# Minibinder variants against a Snodgrassella LprI-like protein

The target is the lysozyme inhibitor LprI-like N-terminal domain-containing protein from Snodgrassella.

Target sequence: MSIIKYFGICLFTYLPLSALAAQTVTIASEWDLRMECSNSTPSEAEMTRCLKAKALKSQKELQNTEEKLIKKISKWDEDPSYINIAKANLTAANKEFIKYRDAQCKFNYSLGGGAIENALEMLLFSCIAELNNRRNQQLINLMSYISIK

Starting minibinder: MTQKEEARRIFRRNTFLFREFYYHDLRGAGKEPSSEASFEEFLEWFAKELKEHYGLDVSKEDLR

Backbone model:
Amino acid sequence: MSIIKYFGICLFTYLPLSALAAQTVTIASEWDLRMECSNSTPSEAEMTRCLKAKALKSQKELQNTEEKLIKKISKWDEDPSYINIAKANLTAANKEFIKYRDAQCKFNYSLGGGAIENALEMLLFSCIAELNNRRNQQLINLMSYISIK
Amino acid sequence: MTQKEEARRIFRRNTFLFREFYYHDLRGAGKEPSSEASFEEFLEWFAKELKEHYGLDVSKEDLR
């Protein structure tokens, strides 16, 4: 009789799935953001304004997180040479993220074709907000790797 | 960092995004960005956005 084997398999299967779900922060998709903005029965103009506000908020939050992470790296319990390398790499990665985000969201905008401008702007602003929010969470998750002095 | 330096950093890093916000506001006012947008008006607009959303009190000249 192998009670430990059965409990280990069940616990392993159960725990990893639960642990994976608990470790994953769900980032609202473009679709989810559109649905959030449609809840009060707004026109397309009102939905677009709501998505613009989400895009602006996402940019402000991402900037704050970038600044927090740079500050935390500056206090990292490591030699100055490693601190300097990490800061330079983060600065470069943040610049490349913005280039990627803008290019991707320009592409999303172009998928609207000949649609009216509100529909095109919804594609753009929801894309910006989702990508900024995903990047923001990525940077937040990395802060736990830094032991401060 | 000074308010001027912080404002320029925000502007340089996110010029595309803020230009699209400016175009959105032009359309909301009944204007067409392709014919009615201008860089000078964009700087004035952006200085207002910095004050409203970032608490930064800078002029359009500070953003040049």

All structures and binding outcomes here are computed predictions, not measurements.

1. Upon E6M, the complex with the target is predicted to form far less readily. In the starting design, our template, Glu6 of helix 1 lies near the like-charged target Glu67. Methionine would remove that repulsion, yet the variant has no reliable pose, and the contacts do not explain why. We keep Glu6.

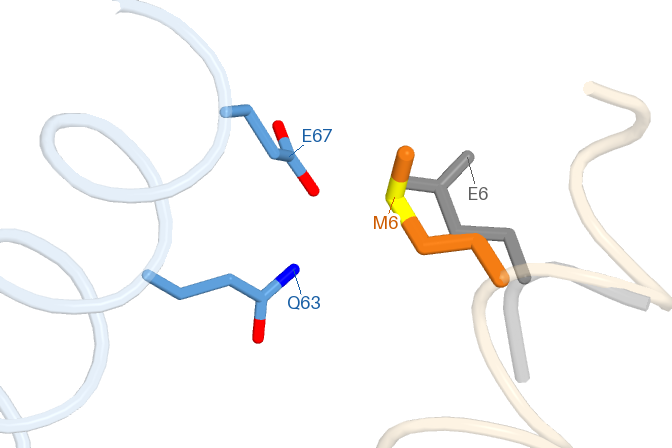
E6M laid onto the template's pose, with the old side chain gray, the new one orange, and target Gln63 and Glu67 blue. In every panel, a dashed line is a polar contact in that particular model; the discussion ignores those that don't recur across predictions.

2. Next is Y54N, and its predicted consequence for complex formation is a large loss. The binder's Tyr54, on helix 3, rests against target Lys60, whereas the variant cannot be placed with confidence. Asparagine is probably too small and polar to cover the lysine's hydrocarbon stem as a ring can. Tyrosine stays.

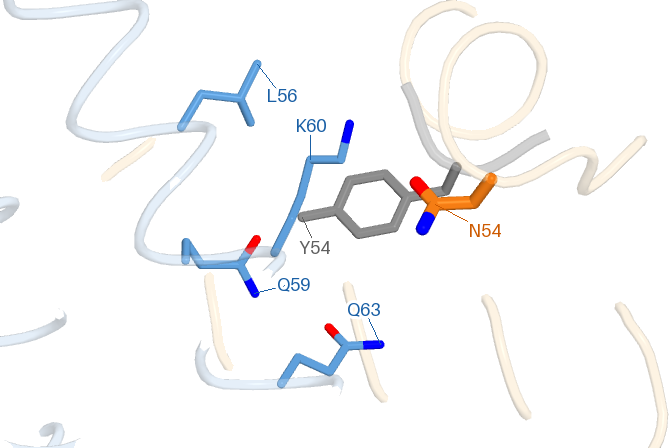
Y54N overlaid on the template's pose, beside target Leu56, Gln59, Lys60 and Gln63.

3. Carrying H53K, the binder is expected to interact far more weakly than the template. Its His53, also on helix 3, touches target Leu56 and makes a backbone hydrogen bond to target Lys60. With lysine, no dependable pose emerges, perhaps because the new positive charge faces the target's own lysines. The template is unchanged.

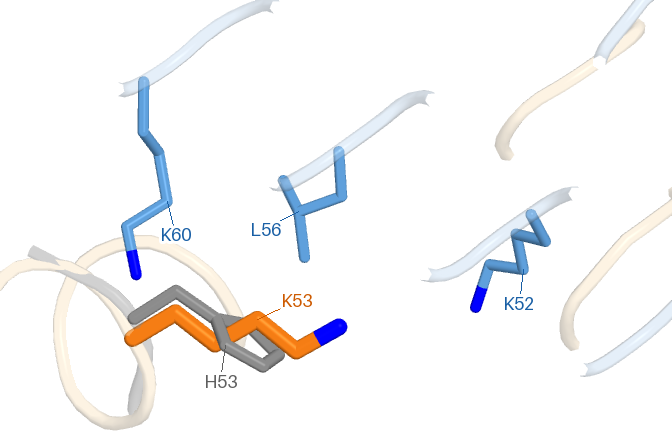
H53K in the template's pose, with target Lys52, Leu56 and Lys60.

4. What happens with F16K, F21L and H24R together? Predicted binding drops sharply. In the template's helix 2, Phe16 lies against target Asp102, Lys106 and Leu124, and Phe21 against target Lys52, Ala55, Leu56 and Phe125. The binder's His24 contacts target Thr48, Lys52, Glu121 and Phe125, hydrogen bonding to the glutamate. Three rings go at once and the pose becomes uncertain, so we cannot blame any one mutation. None is kept.

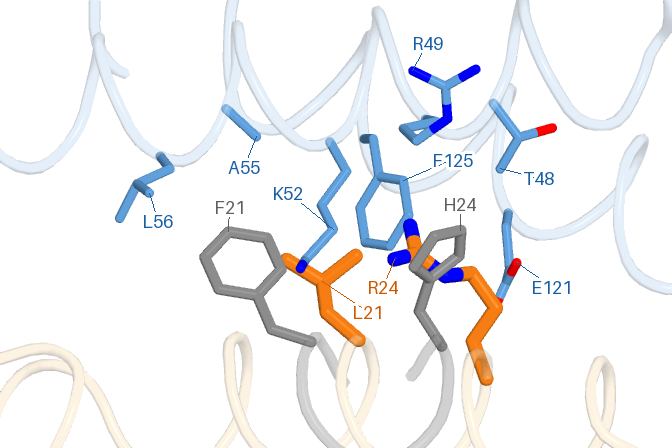
H24R and F21L in the template's pose, near target Lys52, Leu56, Glu121 and Phe125.

5. F16V is evaluated alone, and the computed call is strongly unfavorable. No convincing pose remains. A short, branched valine presumably cannot span target Leu124, Asp102 and Lys106 as the phenyl ring does. The binder keeps Phe16.

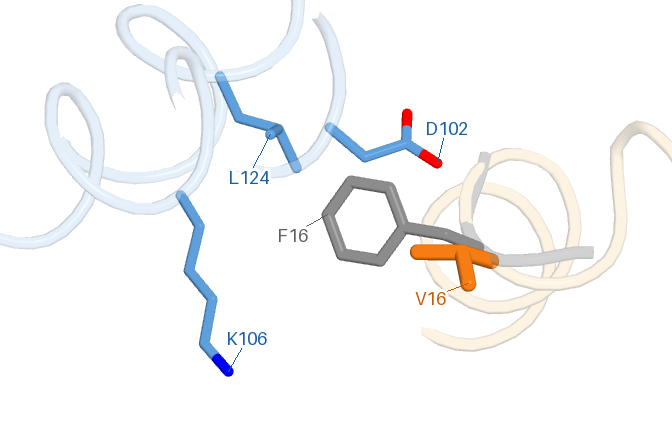
F16V with target Asp102, Lys106 and Leu124.

6. Following G28Y, the modelled complex is far more stable. The binder's Gly28, on helix 2, has no lasting contact, while tyrosine lies against target Glu46 and Arg49 and hydrogen bonds to Glu46. That arginine also gains a hydrogen bond with binder His24 and a salt bridge with binder Asp25. The ring seems to extend the interface and hold the arginine where its neighbors can reach it. This variant becomes the template.

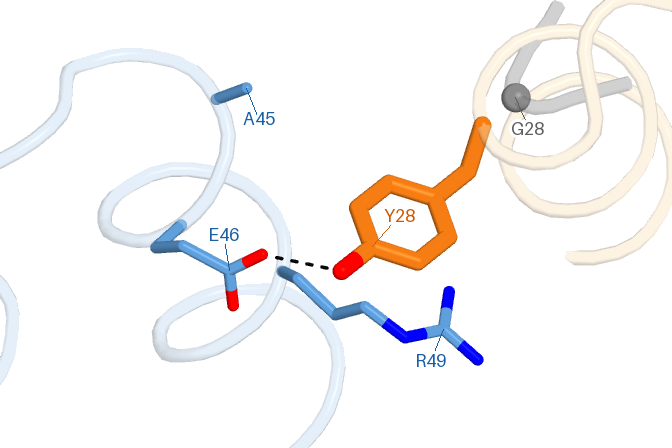
G28Y with target Ala45, Glu46 and Arg49.

7. With R13G, R27L and A37S, the complex is predicted to form more readily. Loop residue Arg13 of the binder gives up a salt bridge to target Glu66, and glycine only grazes target Ile98 and Asp102. On helix 2, Leu27 still touches target Glu117 but lacks arginine's salt bridges to Glu117 and Glu121. Binder position 37, in a loop, makes no persistent contact either way. Elsewhere, binder Ile10 and Asn14 trade packing for hydrogen bonds to target Gln63 and Gln59 respectively, binder Tyr23 meets target Glu117, and binder Glu6 no longer sits near target Glu67. Glycine may let the loop settle differently, but this variant cannot assign credit. All three mutations enter the template.

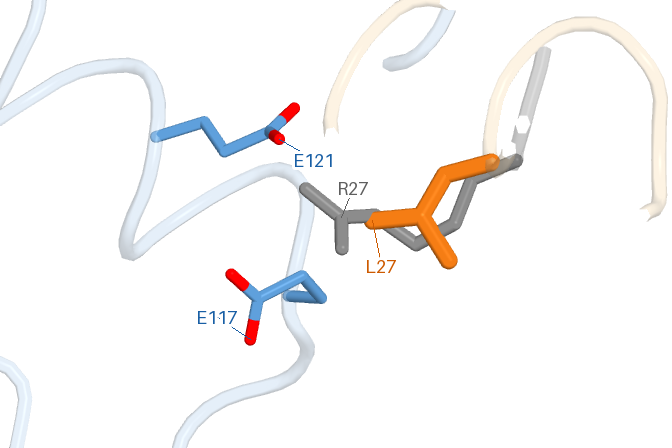
R27L with target Glu117 and Glu121.

8. For F21E, the predicted consequence is a large loss of binding. The binder's Phe21 covers a mostly hydrophobic patch around target Ala55, Leu56 and Phe125, and the variant finds no trustworthy pose. Burying a carboxylate there is likely costly, even with target Lys52 nearby. We retain phenylalanine.

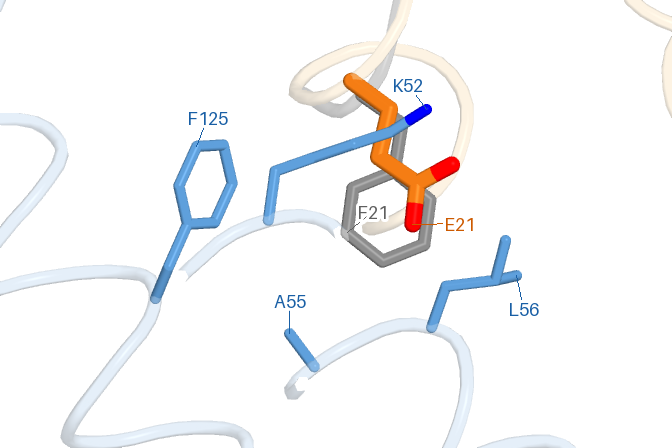
F21E laid onto the template's pose, facing target Lys52, Ala55, Leu56 and Phe125.

9. Carrying R9E, F21I and D25N, the binder has a far weaker computed interaction than the template. Its Arg9, on helix 1, normally pairs with target Glu67, and its Asp25 with target Arg49 and Lys52. The mutations reverse one charge, erase the other and remove the ring at position 21. Any of these could account for the unresolved pose, and none goes forward.

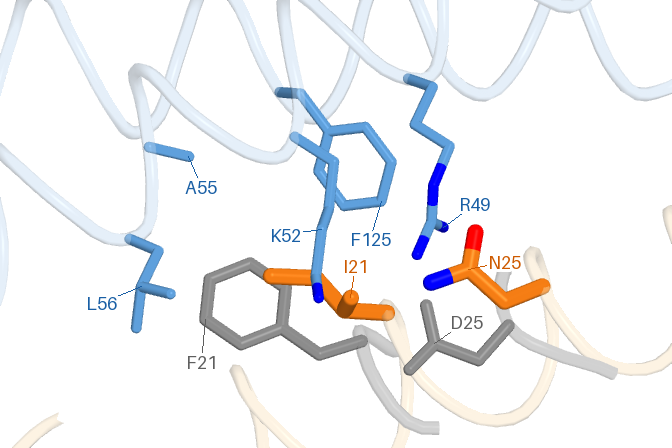
F21I and D25N in the template's pose, with target Arg49, Lys52, Leu56 and Phe125.

10. With G13Y, F16H and H24D, predicted binding goes far down. The binder's loop gains bulk, its Phe16 becomes smaller and more polar, and its His24 gives way to an acid that could repel target Glu121. There is no secure pose, and we cannot separate these effects. The template stands.

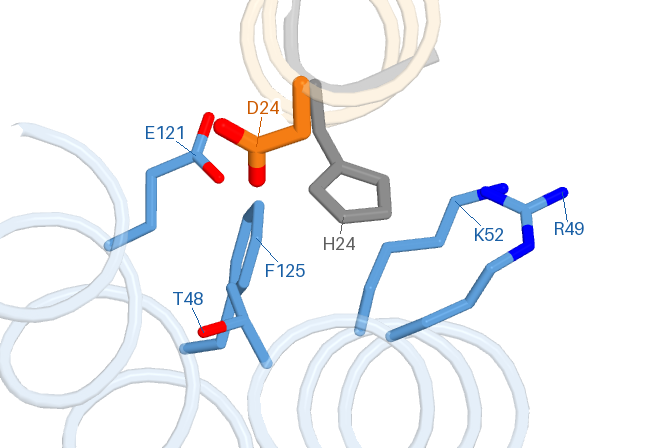
H24D overlaid on the template's pose, among target Thr48, Arg49, Lys52, Glu121 and Phe125.

11. When H53N is evaluated, the computed call is about neutral. Asparagine preserves both the contact with target Leu56 and the backbone hydrogen bond to target Lys60. The ring therefore looks dispensable, and lysine's poor showing on the earlier template may reflect its charge or length. With no clear gain, we keep histidine.

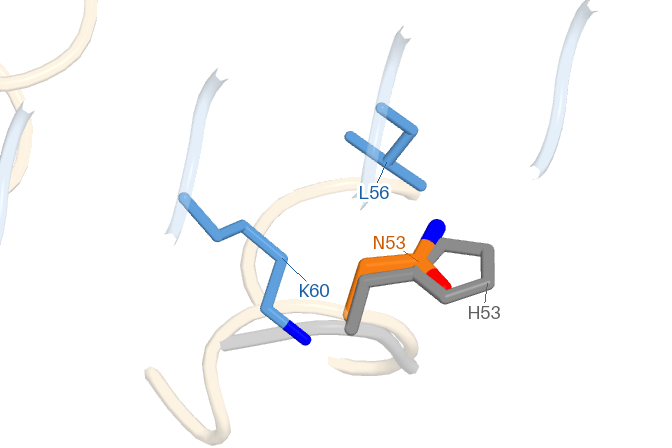
H53N with target Leu56 and Lys60.

12. Following H24F, the modelled complex is less stable. Phenylalanine still touches target Thr48, Arg49, Lys52 and Phe125, but cannot make histidine's hydrogen bonds to Arg49 and Glu121. Target Arg49 loses its salt bridge with binder Asp25 and gains a hydrogen bond with binder Tyr28, while binder Glu20 comes near the like-charged target Glu121. Packing alone apparently cannot replace the polar network, so histidine stays.

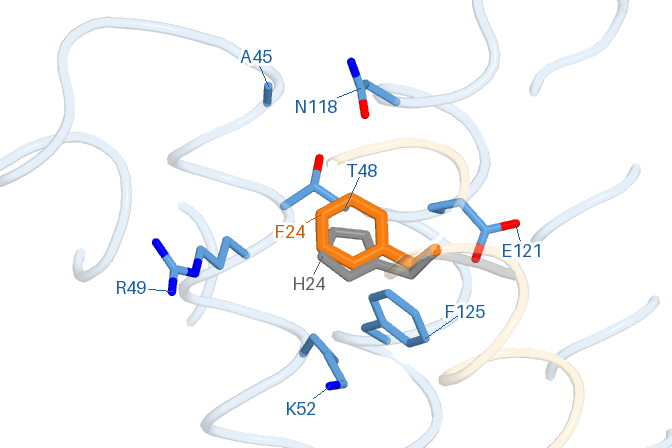
H24F among target Thr48, Arg49, Lys52, Glu121 and Phe125.

13. Upon L27R, the complex is expected to form more readily. Leucine only touches target Glu117; arginine keeps that contact and restores salt bridges to Glu117 and Glu121, although binder Tyr23 loses its contact. This acidic patch seems to prefer a positive partner. It also suggests that the gain in variant 7 comes from R13G, A37S or both, despite R27L. Arg27 joins the template.

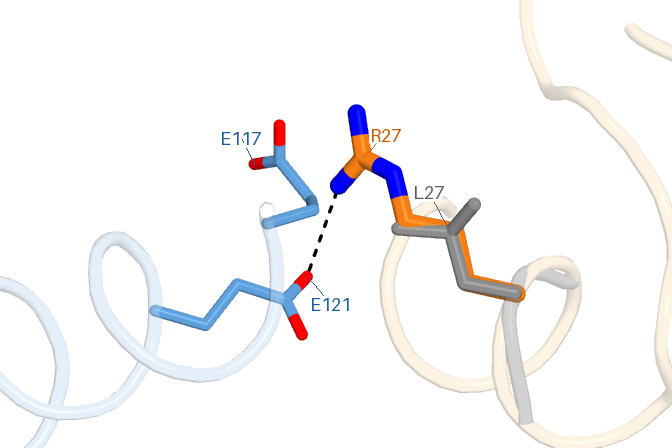
L27R with target Glu117 and Glu121.

14. For H24M, the predicted consequence is a large loss. Methionine touches the same five target residues as histidine but makes neither hydrogen bond. Binder Asp25 again loses target Arg49, and binder Tyr28 leaves target Glu46 for Ala45, hydrogen bonding to its backbone. That extra disturbance may be why methionine costs more than phenylalanine, though their templates differ. The mutation is dropped.

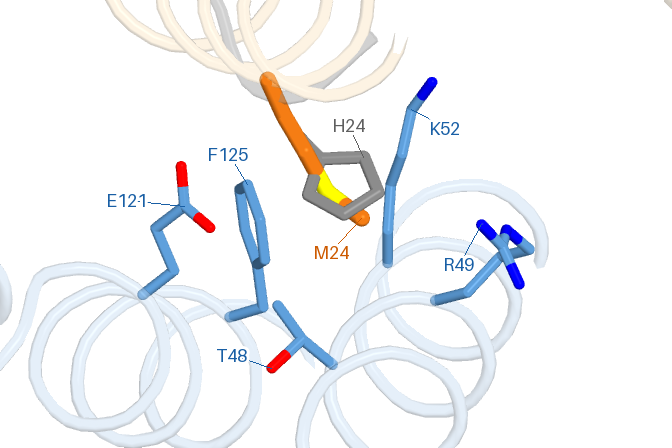
H24M among target Thr48, Arg49, Lys52, Glu121 and Phe125.

15. Carrying H24R alone, the binder is predicted to hold the target far more weakly. Arginine could in principle pair with target Glu121, but no reliable pose appears. It is probably too long for histidine's place and brings positive charge close to target Arg49 and Lys52. We keep the template.

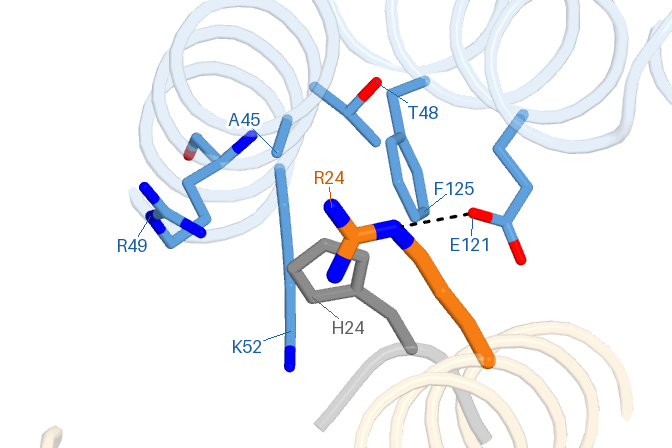
H24R with target Ala45, Thr48, Arg49, Lys52, Glu121 and Phe125.

16. What happens with R12G, H24R and H53N? Predicted binding falls steeply, and the pose is undetermined. In the template, loop residue Arg12 only brushes target Ile98. Since H53N alone is about neutral and H24R alone is very damaging, H24R is the likely cause, although R12G is not tested separately. None is carried forward.

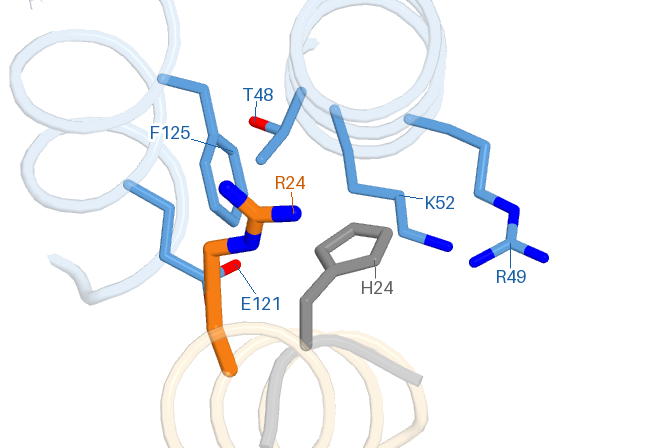
H24R laid onto the template's pose, near target Thr48, Arg49, Lys52, Glu121 and Phe125.

The best design overall is variant 13, which differs from the start by R13G, G28Y and A37S. It is predicted to bind far better, with a confidently modelled interface.

Final sequence: MTQKEEARRIFRGNTFLFREFYYHDLRYAGKEPSSESSFEEFLEWFAKELKEHYGLDVSKEDLR

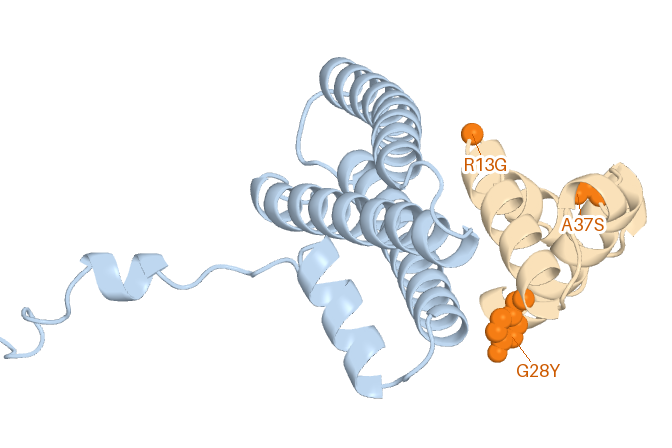
The final complex, with the target pale blue, the binder pale orange and side chains that differ from the start as orange spheres.

So what does this target want? The predictions favor a binder built around helix 2. Its Phe16 and Phe21 supply large hydrophobic rings for the surface around target Leu124, Leu56 and Phe125. Its His24 combines packing with hydrogen bonds to target Arg49 and Glu121, and its Tyr28, the largest gain, reaches target Glu46 and Arg49.

Around this core, the favored design matches charges: binder Arg27 with target Glu117 and Glu121 and, on less direct evidence, binder Asp25 with target Arg49 and Lys52 and binder Arg9 with target Glu67. On helix 3, the predictions favor tyrosine at 54 and accept histidine or asparagine at 53. They also prefer glutamate to methionine at binder position 6, for unclear reasons.

They argue against shrinking the binder's rings at 16 or 54, burying a charge at 21, placing long positive side chains at 24 or 53, and trading the hydrogen bonds of His24 for packing alone.